Interviewer: This site on the DUF7718 domain-containing protein from Thermus mixes oily side chains with charged ones across helices, strands and a loop. How does an antibody cover the first kind while accommodating the second?

Designer: We can compare variants step by step, each against the running best. All the structures and binding effects here are predicted, and none is measured.

Interviewer: The starting binder is an antibody Fv with a heavy chain (HC) and a light chain (LC), each numbered sequentially.

Target: MKGFDREEYLEEYGPVRLRTTFYRRGTRMGDWGVQLEWEDPEEGWVWVARYDSAGGKPHRDRNRIAQHEALPLPPDPAEALKAAQEDLRAHLEEYIEAYRAAKAQGRQGW

Starting binder: VH: EVQLVQSGAEVKKPGESLKISCKGSGYTFIYRPIGWVRQMPGKGLEWMGMIAPGNGKTYYSEKFKVQVTISADKSISTAYLQWSSLKASDTAMYYCARGALANTGAYAYWGQGTLVTVSS VL: DIVMTQTPLSLSVTPGQPASISCRSSQSVADFLFTSQLHWYLQKPGQSPQLLIYEASNRLSGVPDRFSGSGSGTDFTLKISRVEAEDVGVYYCMQTLKLPFTFGQGTKVEIK

The first change is HC L101D, in CDR-H3, where the leucine only grazes target Arg89. What happens?

Designer: It brings a large predicted gain and becomes the running best. HC Asp101 rests against target Ala90. Elsewhere, LC Glu55 forms a salt bridge with target Lys82, and HC Tyr31 loses contact with target Trp38. A small polar residue may suit this spot better than an underused leucine, though the wider shifts could also matter.

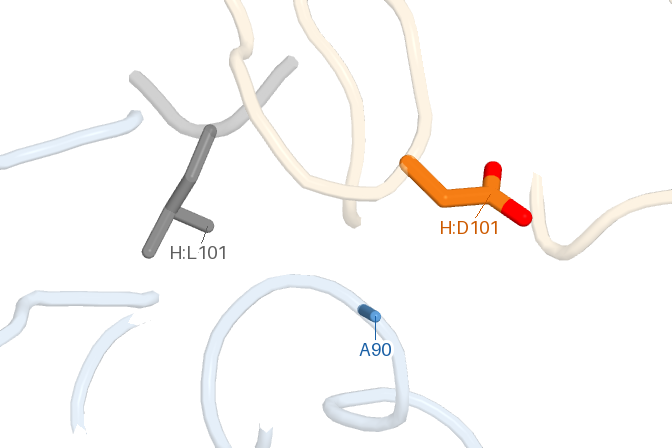
HC L101D near target Ala90, with the old binder overlaid on the new pose, the old side chain gray, the new one orange and target residues blue. Each close-up shows one of several predicted models, with close polar atoms joined by dashes; the description keeps to bonds found in a majority of the models.

Interviewer: HC Tyr31, in CDR-H1, lies against target Val16, Leu92, Glu93 and Ile96. What does Y31M do?

Designer: Computed binding goes down sharply. Methionine keeps the other contacts but loses target Leu92, while HC Thr28 settles against Glu93. A flexible chain probably fills this largely hydrophobic patch less well than tyrosine.

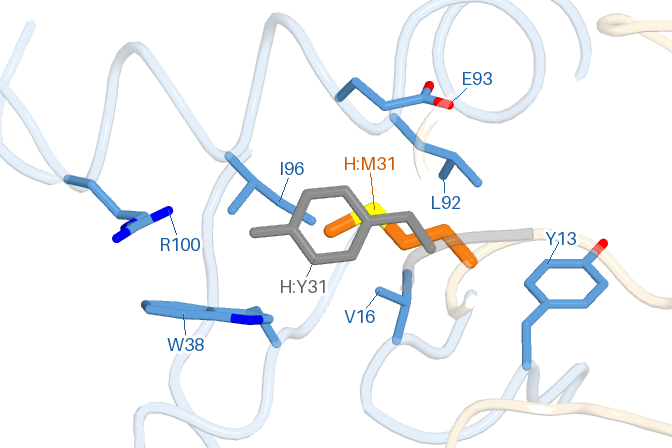
HC Y31M with target Val16, Leu92, Glu93 and Ile96.

Interviewer: Nearby, HC Thr28 just brushes target Glu93. How about T28N?

Designer: That is predicted to weaken binding. HC Asn28 meets target Glu93 with a backbone hydrogen bond, and HC Tyr31 gains a hydrogen bond to target Glu97. These added contacts don't explain the loss.

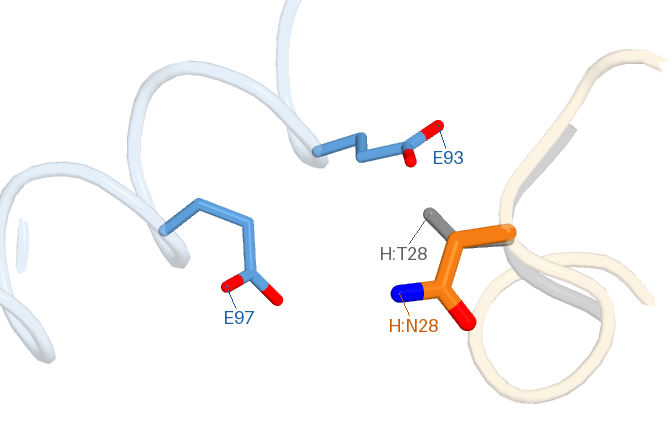
HC T28N with target Glu93 and Glu97.

Interviewer: In CDR-H2, HC Gly54 makes glancing contact with target Pro15. And G54Y?

Designer: A large predicted loss. The tyrosine cannot be placed reliably, so its contacts are unknown. Perhaps the ring lacks room, or the loop needs glycine's backbone freedom.

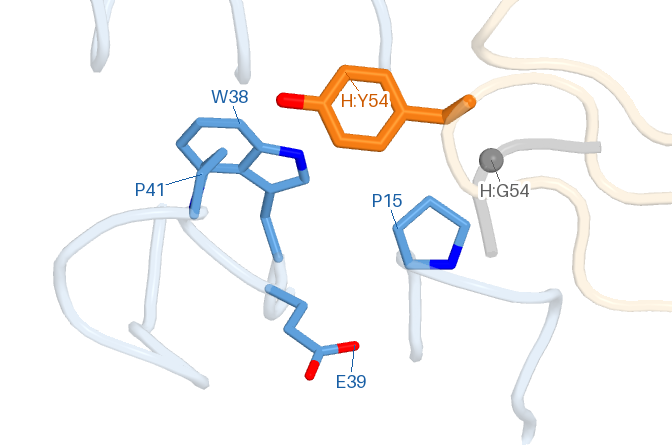
HC G54Y with target Pro15, Trp38, Glu39 and Pro41.

Interviewer: HC Ala102, in CDR-H3, skims target Arg89 and Ala90. What comes of A102Q?

Designer: Computed binding is about level, so alanine stays. Glutamine reaches target Glu86, but that contact appears to add little.

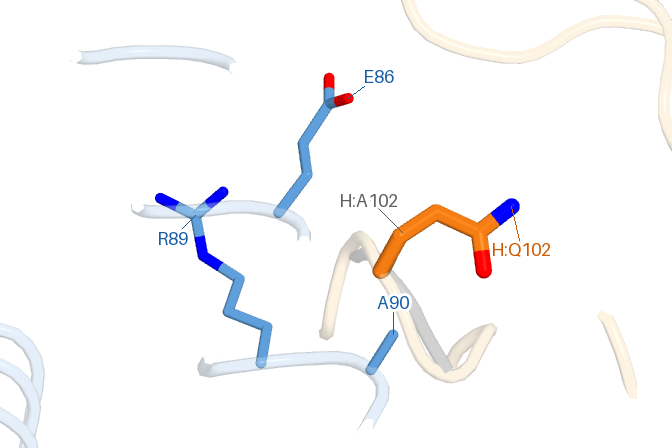
HC A102Q with target Glu86, Arg89 and Ala90.

Interviewer: What about HC Y31H, replacing the ring that sits on target Val16, Leu92, Glu93 and Ile96?

Designer: It is predicted to weaken binding greatly. Histidine holds on to target Val16 and Leu92 but gives up Glu93 and Ile96. Its smaller, more polar ring seems unable to span the patch.

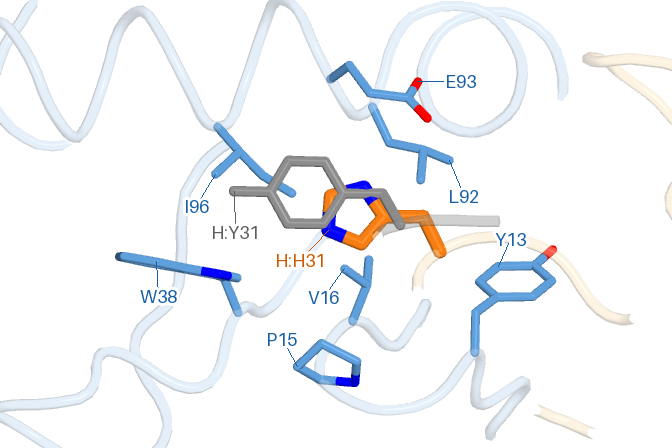
HC Y31H with target Val16, Leu92, Glu93 and Ile96.

Interviewer: In CDR-L1, LC Leu33 leans on target Leu81, in a helix. How does L33Y fare?

Designer: Computed binding goes down. Tyrosine touches target Thr20, Phe22 and Leu81 and hydrogen-bonds to Gln85, and HC Tyr31 regains target Trp38. However, LC Phe32 loses target Thr20, so the added ring may crowd its neighbour.

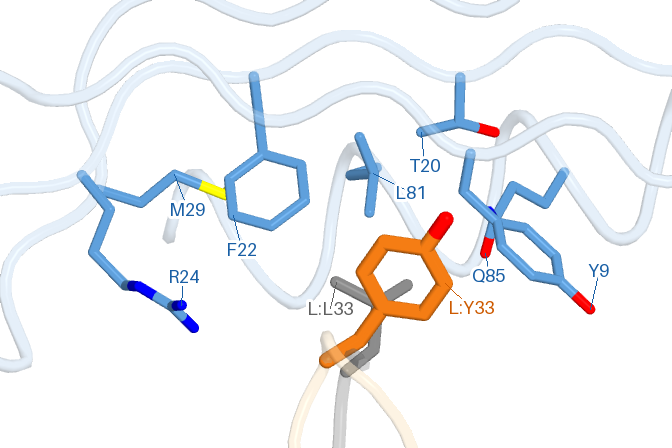
LC L33Y with target Thr20, Phe22, Leu81 and Gln85.

Interviewer: LC Phe32 itself covers target Tyr9, Thr20 and Phe22 on the strands, with a backbone hydrogen bond to Arg24. What does F32Y give?

Designer: A large predicted gain, making this the running best. LC Tyr32 loses target Thr20, keeps the rest and adds a hydrogen bond to Gln85. The hydroxyl plausibly lets one residue tie the strands to the helix. LC Leu33 also gains target Phe22 and a backbone hydrogen bond to Lys82, and HC Tyr31 recovers target Trp38, although the LC Glu55 salt bridge disappears.

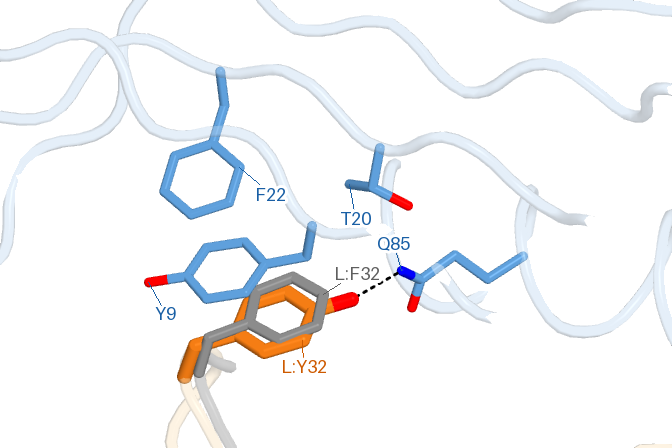
LC F32Y with target Tyr9, Thr20, Phe22 and Gln85.

Interviewer: HC Ala52, in CDR-H2, now scarcely reaches target Gly14. What follows from A52L?

Designer: Computed binding goes up, and the change is carried forward. Leucine lies against target Tyr13, its longer hydrophobic side chain presumably closing the gap to that loop's ring.

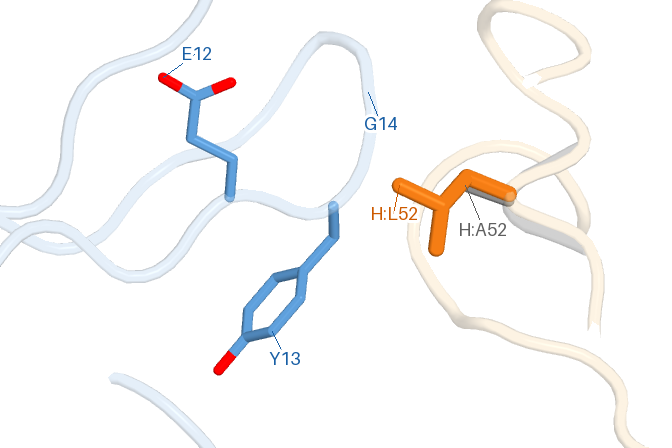
HC A52L with target Glu12, Tyr13 and Gly14.

Interviewer: At this step HC Tyr31 contacts target Pro15, Val16, Trp38, Leu92, Glu93 and Ile96, and hydrogen-bonds to Trp38. What about Y31E?

Designer: The predicted loss is large. Glutamate retains only the packing with target Val16 and puts a negative charge near Glu93. Lost hydrophobic contact and repulsion probably both contribute.

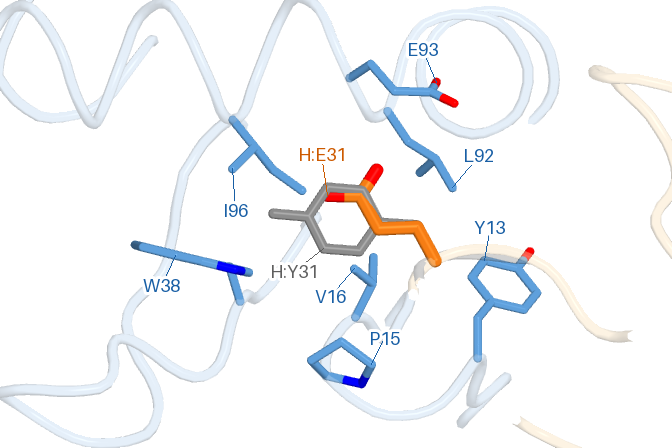
HC Y31E with target Val16, Trp38, Leu92 and Glu93.

Interviewer: And HC G54Q, where glycine sits at the fringe of target Pro15?

Designer: It is predicted to weaken binding. Glutamine contacts target Gly14 and Pro15, but HC Leu52 comes off target Tyr13 and HC Asn55 off Gly14. Together with the tyrosine result, this suggests that a sizeable side chain here disturbs the loop's fit.

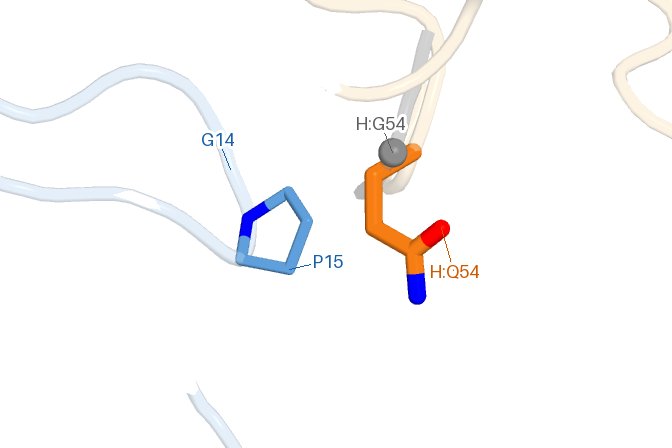
HC G54Q with target Gly14 and Pro15.

Interviewer: HC Ile30, in CDR-H1, rests on target Pro15. What does I30L do?

Designer: Predicted binding is essentially unchanged, and isoleucine remains. Leucine only brushes target Tyr13 and Pro15, so snug packing here may matter little.

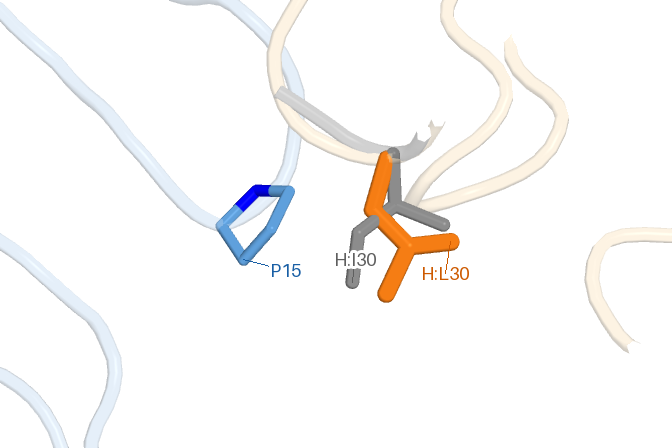
HC I30L with target Pro15.

Interviewer: How does HC Y31D fare, given tyrosine's hydrogen bond to target Trp38 and its seat on the patch around Val16 and Leu92?

Designer: Computed binding goes down steeply. Aspartate packs only with target Val16 and sits near the like-charged Glu93, while HC Pro33 loses target Tyr13. As with glutamate, an acid seems to leave the patch uncovered and add repulsion.

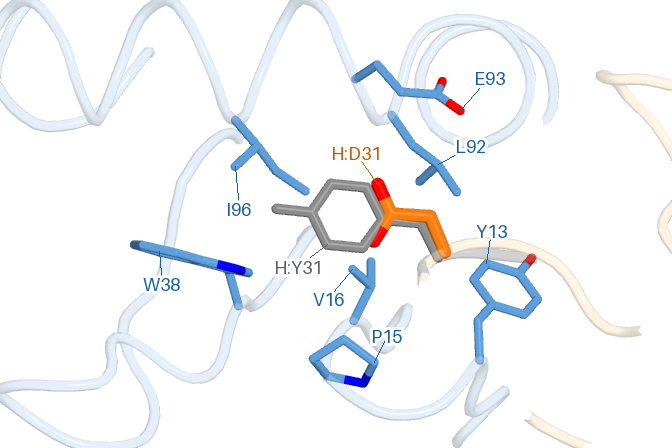
HC Y31D with target Tyr13, Val16, Trp38 and Glu93.

Interviewer: HC Asp101 now touches target Ala90, and their backbones share a hydrogen bond. What happens with D101H?

Designer: Computed binding holds roughly steady, so aspartate is kept. Histidine still touches target Ala90 without that bond, while HC Pro33 loses target Tyr13 and HC Asn55 loses Gly14. The earlier gain over leucine therefore probably doesn't depend on a negative charge.

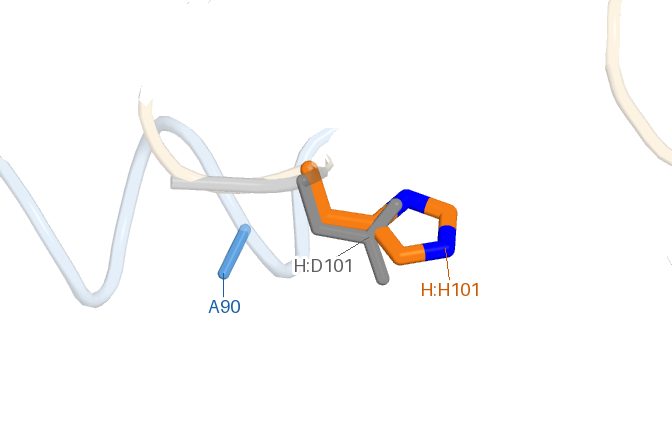
HC D101H with target Ala90.

Interviewer: LC Tyr32 lies on target Tyr9 and Phe22 and hydrogen-bonds to Arg24 and Gln85. What about Y32G?

Designer: A predicted loss. Only its backbone bond to target Arg24 survives. LC Leu33 also loses target Lys82, and HC Asn55 loses Gly14. HC Ala102 gains a backbone hydrogen bond to target Arg89 and LC Phe34 meets Arg24, but these apparently cannot replace the ring and its hydroxyl.

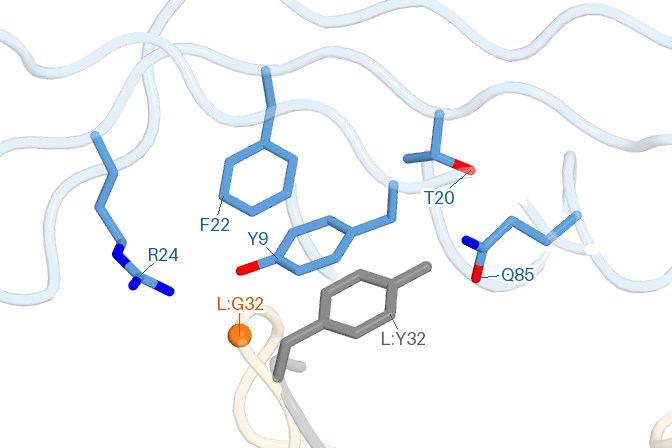
LC Y32G with target Tyr9, Phe22, Arg24 and Gln85.

Interviewer: Which design comes out best overall?

Designer: The one carrying HC L101D, HC A52L and LC F32Y. It shows a large predicted gain over the start, and its interface is modelled with confidence.

Final binder: VH: EVQLVQSGAEVKKPGESLKISCKGSGYTFIYRPIGWVRQMPGKGLEWMGMILPGNGKTYYSEKFKVQVTISADKSISTAYLQWSSLKASDTAMYYCARGADANTGAYAYWGQGTLVTVSS VL: DIVMTQTPLSLSVTPGQPASISCRSSQSVADYLFTSQLHWYLQKPGQSPQLLIYEASNRLSGVPDRFSGSGSGTDFTLKISRVEAEDVGVYYCMQTLKLPFTFGQGTKVEIK

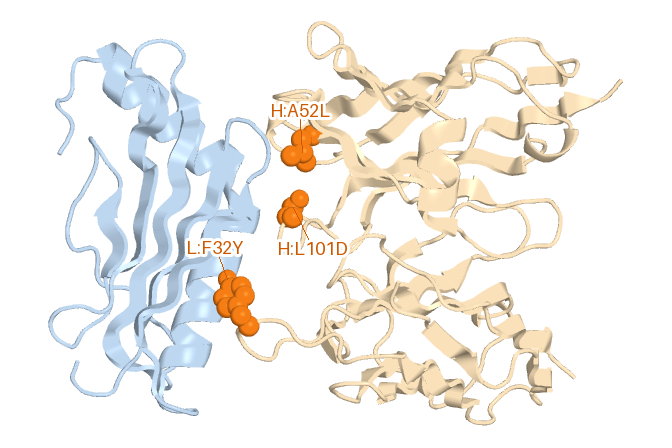
The whole final complex, with the target pale blue, the binder pale orange and the side chains changed from the start as orange spheres.

Interviewer: So what does this target want from a binder?

Designer: The predictions favor tyrosine anchors at HC 31 and LC 32. HC Tyr31 covers the hydrophobic patch around target Val16, Leu92 and Ile96 and hydrogen-bonds to Trp38. LC Tyr32 lies on target Tyr9 and Phe22 while bonding to Gln85. Around them, the predictions favor leucine at HC 52 against target Tyr13, leucine at LC 33 against Leu81, and a polar residue such as aspartate or histidine at HC 101 beside Ala90. HC Arg32 forms a salt bridge with target Glu93, though no step tests its value.

They disfavor replacing HC Tyr31 with a smaller ring, a flexible chain or an acid, adding bulk at HC Gly54 or LC Leu33, and putting asparagine at HC 28. New contacts alone are a poor guide, so judge each side chain also by what its neighbours keep or lose.